The binder covered a patch of yeast glutaredoxin-1 where a lysine, an arginine and exposed tyrosines lay beside a helix face bearing small alanine side chains. This surface offered both charged partners for acidic groups and nonpolar ground for close packing.

Target sequence: MVSQETIKHVKDLIAENEIFVASKTYCPYCHAALNTLFEKLKVPRSKVLVLQLNDMKEGADIQAALYEINGQRTVPNIYINGKHIGGNDDLQELRETGELEELLEPILAN

Starting minibinder, 93 residues: SLEIKKELLEVIEELLIVVPKKEPEFQEMAKELEKMKAKVKSIPLEELKKLVDIVMDMDMIYYEGVAKGKLSEEFKETWRKFEILFEKVMAAQ

Computed backbone of the complex, before any changes:
């Protein structure tokens, strides 16, 4: 069972970062999401906290905490301005509608 | 290399032994492990990256189990071994 301390820590990371992405290094859906942010939309790396969960001692606990927080079992697990976006399919859908660019506008303006 | 296939098959067999089959979601994981074992035997080395969707399906089941606190230390250790090996497969591609 994931601790309330871990849940609090993850919530703090989400709140402290303009973009939060829980990821795994080998996941092609994570690569697609990050490519969209970094390469296609030119989001600066300094604006995005990327947690490669398979490389972290506490990665399993963080992923479990995200499941408790938002119900999503999968990576990528994406937040923009503290708002849960979802996974790669959700991110690409927002891009297709133009909503992703709108969400990113205040982040890119800074 | 052929050694990566052998190592992957060995860890899949270890997972099949330790997966908590009394839980319904882990019965599904056992089926995915059998499917992955069969594919590792039958496909060329350079095609192993195509198994990533099977791995991601199992990953979902695994972390749901972590959240529930029902996983043995042996299973968690074996899963981490599998994950490290599969990362090597993806990096070699």
């Amino acid at each position: 069972m994931v601790s309330q301390e871990t849940i609090k820590h993850v919530k703090d990371l989400i709140a402290e970062n303009e973009i939060f992405v829980a990821s795994k290094t080998y996941c092609p859906y994570c690569h697609a999401a990050l490519n969209t942010l970094f390469e296609k939309l030119k989001v600066p790396r300094s604006k995005v906290l990327v947690l490669q969960l398979n490389d972290m001692k506490e990665g399993a606990d963080i992923q479990a905490a995200l499941y408790e927080i938002n119900g999503q079992r999968t990576v990528p697990n994406i937040y923009i301005n503290g708002k849960h976006i979802g996974g790669n399919d959700d991110l690409q859908e927002l891009r297709e509608t133009g909503e992703l660019e709108e969400l990113l506008e205040p982040i890119l303006a800074n | 290399s052929l050694e990566i296939k052998k190592e992957l098959l060995e860890v899949i067999e270890e997972l099949l032994i330790v997966v908590p089959k009394k839980e319904p979601e882990f019965q599904e994981m056992a089926k995915e492990l059998e499917k992955m074992k069969a594919k590792v035997k039958s496909i060329p080395l350079e095609e192993l990256k195509k198994l990533v969707d099977i791995v991601m399906d199992m990953d979902m089941i695994y972390y749901e189990g972590v959240a529930k606190g029902k996983l043995s230390e042996e299973f968690k250790e074996t899963w981490r071994k599998f994950e490290i090996l599969f990362e090597k497969v993806m990096a070699a591609q």

The binder's third helix ran across the patch, pairing D59 with target K24 and E64 with target R73, while its fourth helix gathered around target Y26. All structures and effects on binding described here were computed with a model, and none was measured.

## Round 1: positions 19, 52 and 59

V19->I + V52->I + D59->M ranked far lower than the starting design. Binder D59 had formed a salt bridge with target K24 and a hydrogen bond with target Q63, neither of which methionine could reproduce. Binder V52 had rested on target P28, and V19 had no regular partner. The variant could not be placed reliably, so the lost carboxylate was only the likeliest cause.

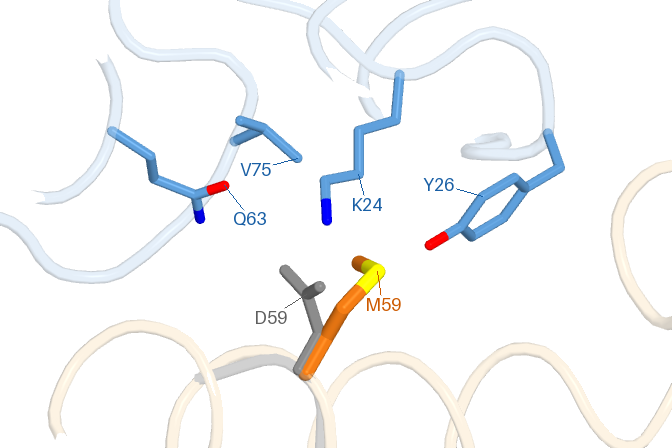
D59->M is overlaid on the earlier pose near target K24, Y26, Q63 and V75, with the old side chain gray, the new one orange and target residues blue. In every panel, a dashed line is a polar contact in that particular model; some don't hold up in repeat predictions, and the text doesn't count them.

## Round 2: position 60

With M60->A, the modelled interaction became much stronger. Methionine had lain against target R73 and T74, whereas alanine touched only R73. Elsewhere, binder E87 gained packing on target Y26, binder F86 lost it, and binder E83 drew away from target N54. The long side chain had probably crowded the target loop, and trimming it may have let the helix settle. This variant became the parent sequence, the base for subsequent swaps.

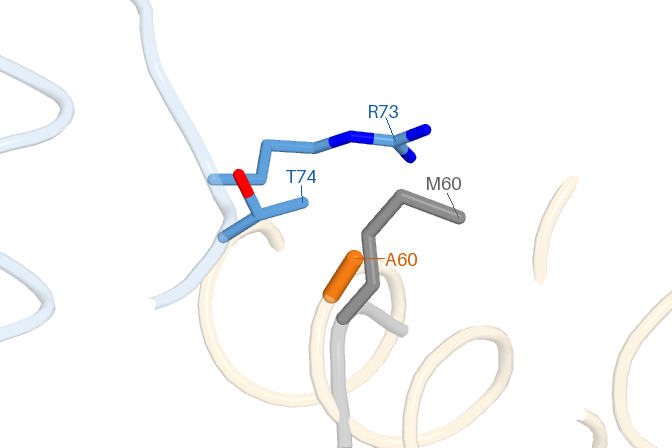
M60->A is shown beside target R73 and T74.

## Round 3: positions 63, 83 and 87

Y63->K + E83->Q + E87->K greatly underperformed the parent sequence in silico. Binder Y63 had covered target A60 and Q63, binder E83 had paired with target K24, and binder E87 had hydrogen-bonded to target N54. No dependable complex emerged. Removing acids and adding lysines near a target lysine plausibly spoiled the charge match, although no single swap could be blamed.

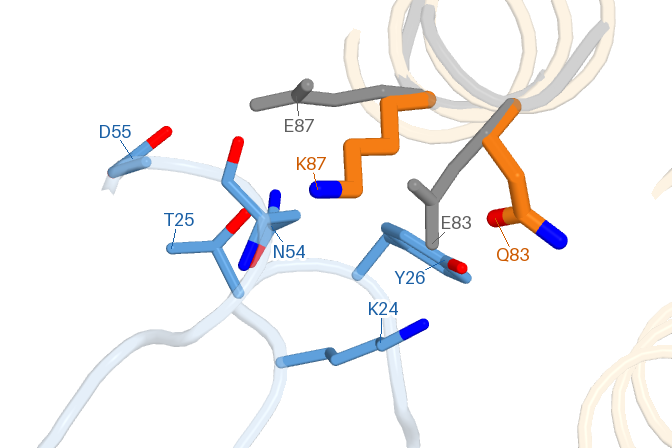
E87->K and E83->Q are overlaid on the earlier pose near target K24, T25, Y26, N54 and D55.

## Round 4: positions 59 and 67

By the model, D59->Y + A67->K was far less likely to bind. Tyrosine removed the binder charge that had paired with target K24, and lysine put a long, charged chain where alanine had fitted against target A64, Y67 and E68. Either could have disrupted the fit, but the predicted arrangement was too uncertain to tell.

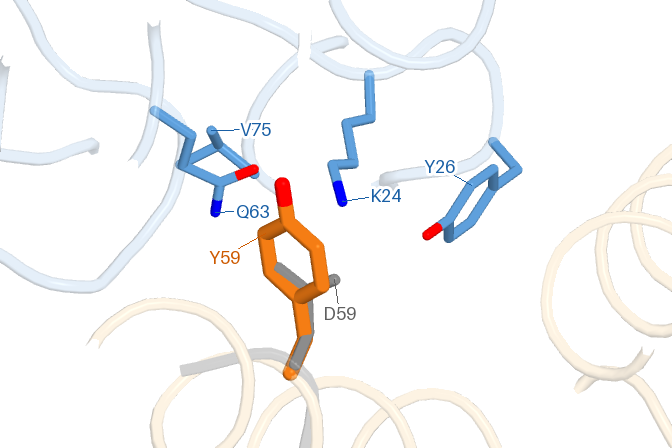
D59->Y is overlaid on the earlier pose near target K24, Y26, Q63 and V75.

## Round 5: positions 64, 67 and 68

E64->V + A67->H + K68->I ranked about level with the parent sequence and was not kept. Valine gave up the salt bridge to target R73 but still packed against it and target Y67. Histidine hydrogen-bonded to target E68, isoleucine only grazed target M1, and binder D59 and Y63 gained contacts with target K24. These gains may have offset the missing salt bridge, which was dispensable in this combination.

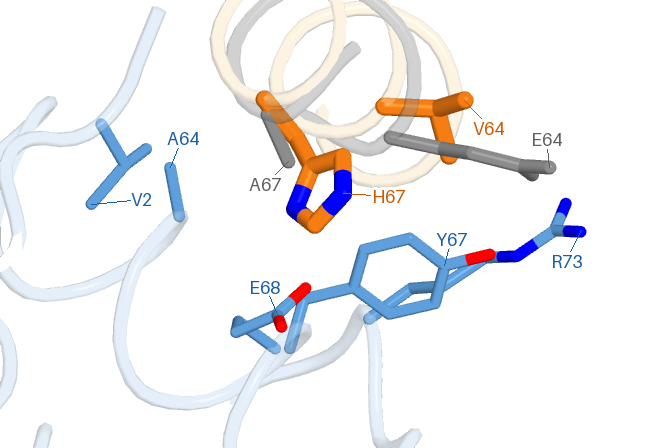
A67->H and E64->V are shown with target A64, Y67, E68 and R73.

## Round 6: positions 69 and 87

The modelled interaction weakened with G69->Q + E87->K. Lysine turned a like-charge encounter with target D55 into a salt bridge, but surrendered the glutamate's packing on target Y26 and hydrogen bond to target N54. Glutamine merely brushed target M1 and V2. An exposed salt bridge often earns little because water competes for both charges, and replacing a loop glycine may also have strained the binder.

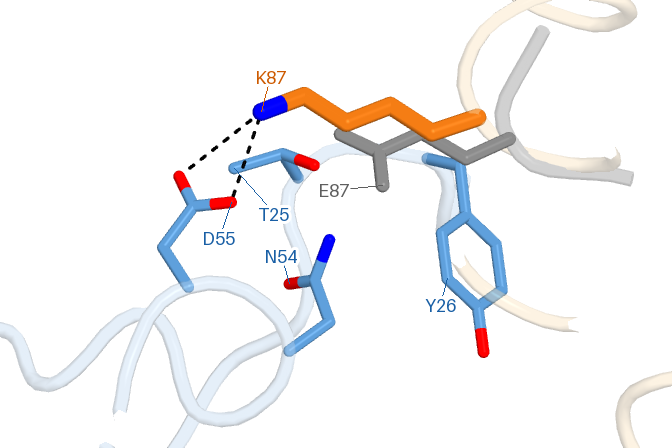
E87->K is shown with target T25, Y26, N54 and D55.

## Round 7: positions 28 and 66

E28->Q + V66->I ranked higher and became the parent sequence. Binder position 28 had no lasting target contact before or after. Isoleucine sat on target A64 as valine had, while binder Y63 regained a hydrogen bond to target K24 and binder F86 returned to target Y26. The slightly larger branched side chain may have filled the space better, though its effect was not isolated.

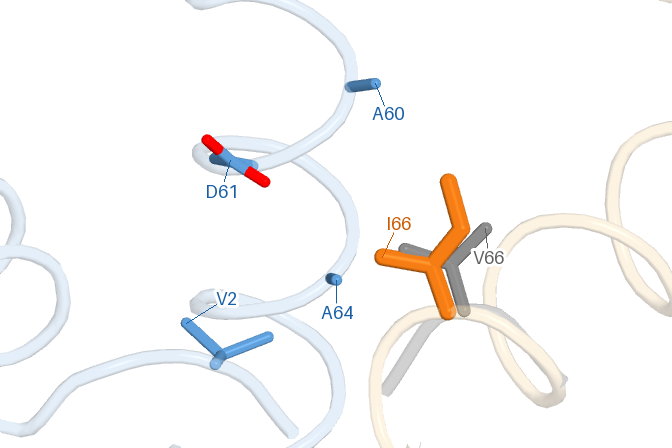
V66->I is shown with target V2, A60, D61 and A64.

## Round 8: positions 64 and 86

E64->A + F86->A ranked much worse. The binder's new A64 still touched target Y67 and R73 but made no salt bridge, and its A86 fell short of target Y26. Binder Y63 also lost its hydrogen bond to target K24. A new pairing of binder E25 with target R73 evidently did not compensate. Since E64 had been replaceable in round 5, the lost aromatic packing may have contributed substantially.

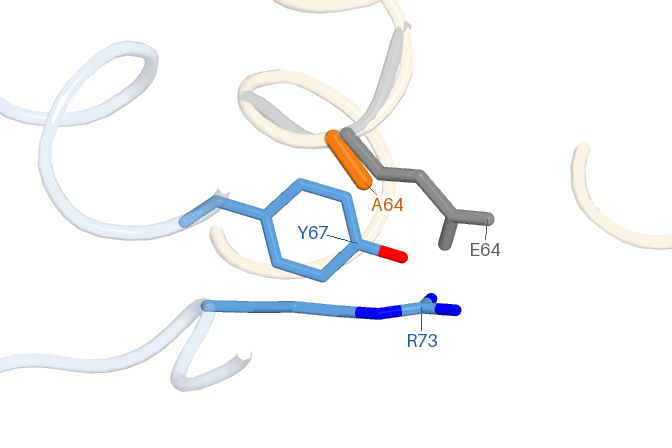
E64->A is shown beside target Y67 and R73.

## Round 9: position 60

A60->E made the modelled interaction far weaker. Glutamate formed a salt bridge with target R73 and reached target T74, as methionine once had, while binder E87 slipped off target Y26. Both longer residues thus did worse than alanine, suggesting that room mattered more here than a complementary charge.

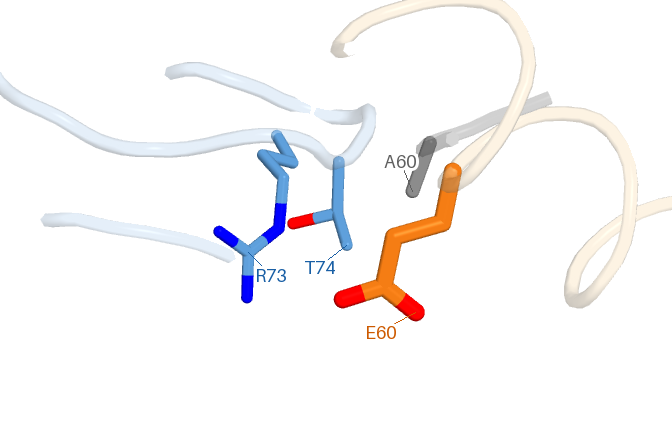
A60->E is shown beside target R73 and T74.

## Round 10: positions 64 and 66

In silico, E64->R + I66->M underperformed by a wide margin. Arginine preserved the packing on target Y67 and R73 but set a positive charge beside the latter, in place of a salt bridge. Methionine remained on target A64, and the hydrogen bond from binder Y63 to target K24 disappeared. Repulsion was a reasonable explanation, perhaps compounded by methionine's greater flexibility.

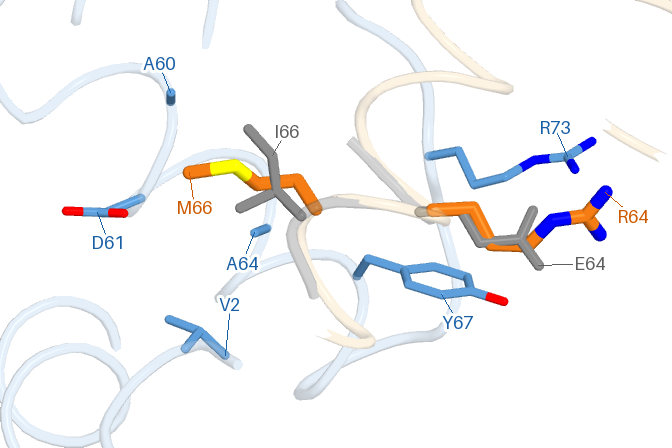
I66->M and E64->R are shown with target A60, A64, Y67 and R73.

## Round 11: positions 67, 68 and 87

A67->D + K68->R + E87->W ranked far below the parent sequence. No convincing complex was predicted, leaving only the old contacts as clues. Binder A67 had adjoined target E68, which would probably repel aspartate. Bulky tryptophan replaced a glutamate hydrogen-bonded to target T25 and N54, whereas binder K68 had hardly engaged the target.

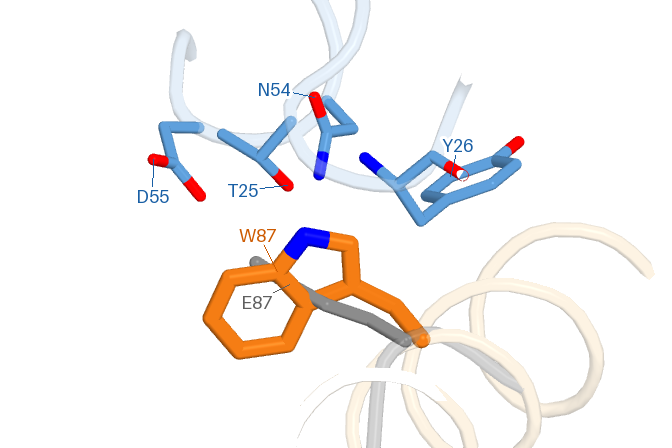
E87->W is overlaid on the earlier pose near target T25, Y26, N54 and D55.

## Round 12: position 63

Y63->K left the design much less likely to bind, by the model. Tyrosine had hydrogen-bonded to target K24 and lain against target K24, A60 and Q63. The variant found no well-defined position, possibly because its lysine would sit close to target K24. Being harmful alone, this swap could also have contributed to the result of round 3.

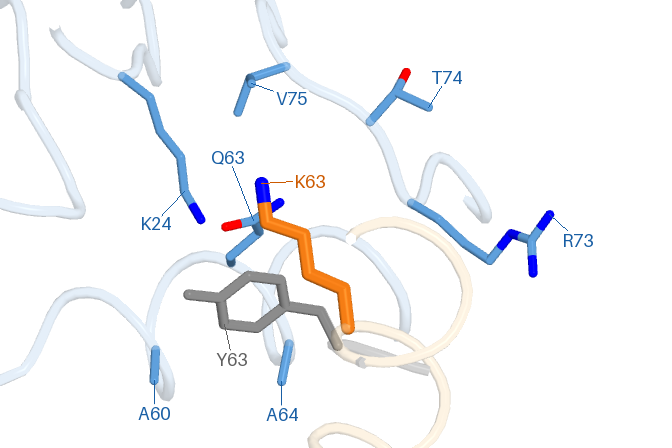
Y63->K is overlaid on the earlier pose near target K24, A60, Q63 and R73.

## Round 13: positions 61 and 66

For I61->E + I66->N, the ranking was far lower. Binder I66 had supplied nonpolar contact with target A64, while binder I61 had only skimmed target R73. Polar replacements may have cost that packing or destabilized the binder's helix, but there was no trustworthy arrangement from which to judge.

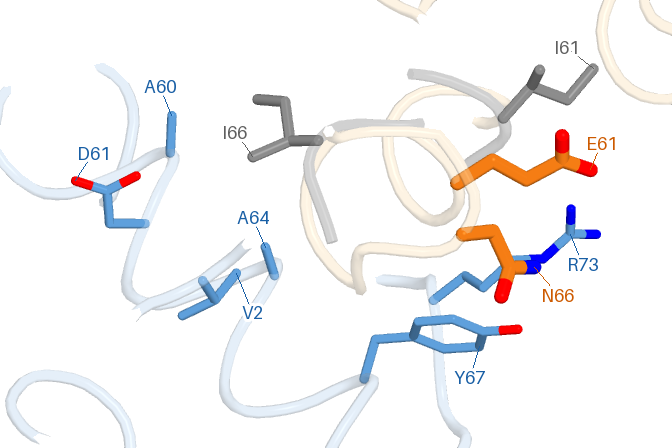
I66->N and I61->E are overlaid on the earlier pose near target A60, A64, Y67 and R73.

## Round 14: positions 17, 18 and 63

I17->E + V18->S + Y63->S greatly outperformed the parent sequence in silico and replaced it. Binder positions 17 and 18 had no steady part in the interface in either design. Binder S63 gave up target K24 and A60, kept target Q63 and met target R73. Binder I66 extended onto target A60, while binder E87 lost contact with target Y26 and N54. A small, neutral residue at 63 may have allowed closer seating, although the first-helix swaps could have helped indirectly.

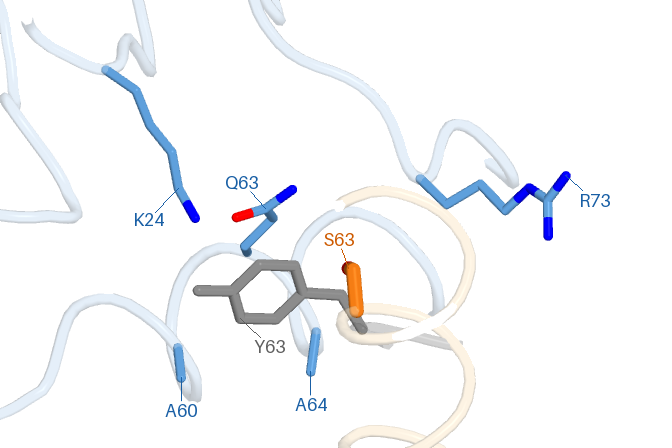
Y63->S is shown with target K24, A60, Q63, A64 and R73.

## Round 15: positions 56 and 63

M56->W + S63->D ranked far worse than the new parent sequence. Binder M56 had fitted against target Y26 and C27, where a rigid indole may have been too large. Aspartate at binder position 63 could have paid a penalty for shedding water, even with target R73 nearby. The binding geometry was unresolved, so both explanations remained tentative.

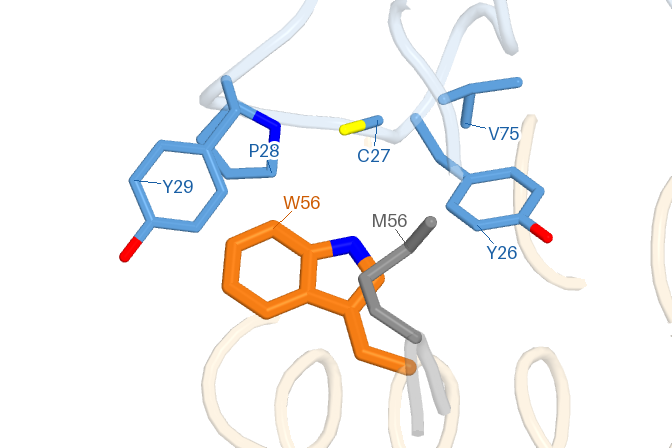
M56->W is shown with target Y26, C27, P28, Y29 and V75.

## Round 16: positions 64, 67 and 68

After E64->F + A67->M + K68->P, the modelled interaction was much weaker. Phenylalanine packed against target Y67 and R73 without a salt bridge, methionine made only glancing contacts where alanine had fitted closely, and binder A60 parted from target R73. Proline, which cannot donate a backbone hydrogen bond, may also have distorted the end of the helix.

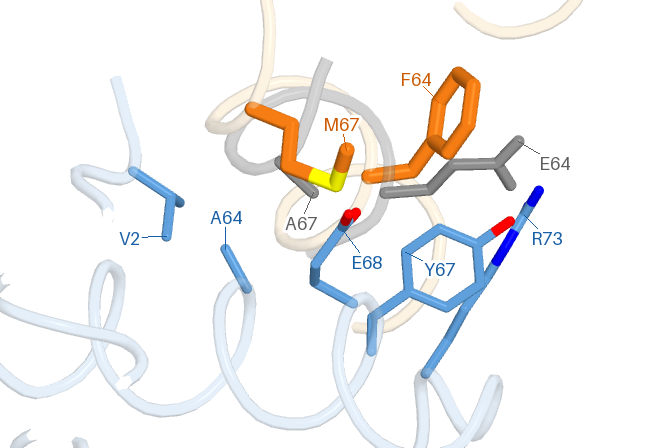
A67->M and E64->F are shown with target A64, Y67, E68 and R73.

## What the predictions favored

The best design came from round 14 and ranked far higher than the start, with a confidently predicted interface. It carried I17->E + V18->S + E28->Q + M60->A + Y63->S + V66->I.

Final sequence: SLEIKKELLEVIEELLESVPKKEPEFQQMAKELEKMKAKVKSIPLEELKKLVDIVMDMDAIYSEGIAKGKLSEEFKETWRKFEILFEKVMAAQ

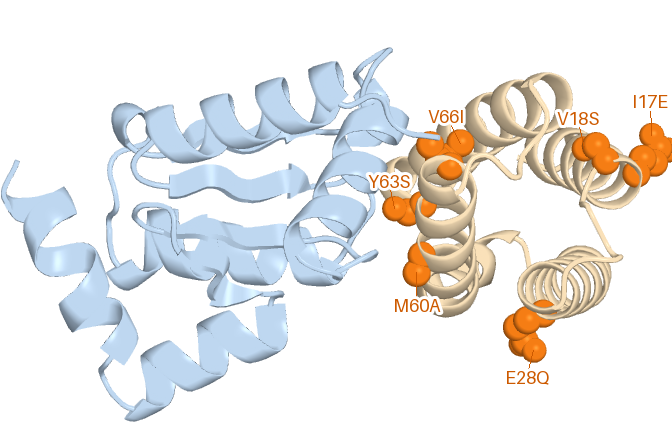
The final complex is shown with the target pale blue, the binder pale orange and side chains that differ from the start as orange spheres.

The predictions favored acids at binder positions 59 and 83, facing target K24, and at 64, facing target R73, although valine at 64 was tolerated in one combination. Nonpolar binder residues M56, F86 and M90 surrounded target Y26, binder V52 covered target P28, and branched binder I66 lay on target A60 and A64. Binder D53 and E87 added hydrogen bonds to target Y29 and T25. These roles rested on modelled contacts and combined swaps rather than individual tests.

Along the binder's third helix, the predictions preferred small, uncharged side chains: alanine at 60 most clearly, with serine at 63 and alanine at 67 less certainly. Long residues at 60 and lysine at 63 were disfavored on their own. So were combinations that removed D59, put arginine at 64, charged position 67 or introduced tryptophan at 56 or 87. In the model, an added salt bridge was no substitute for a close fit to this surface.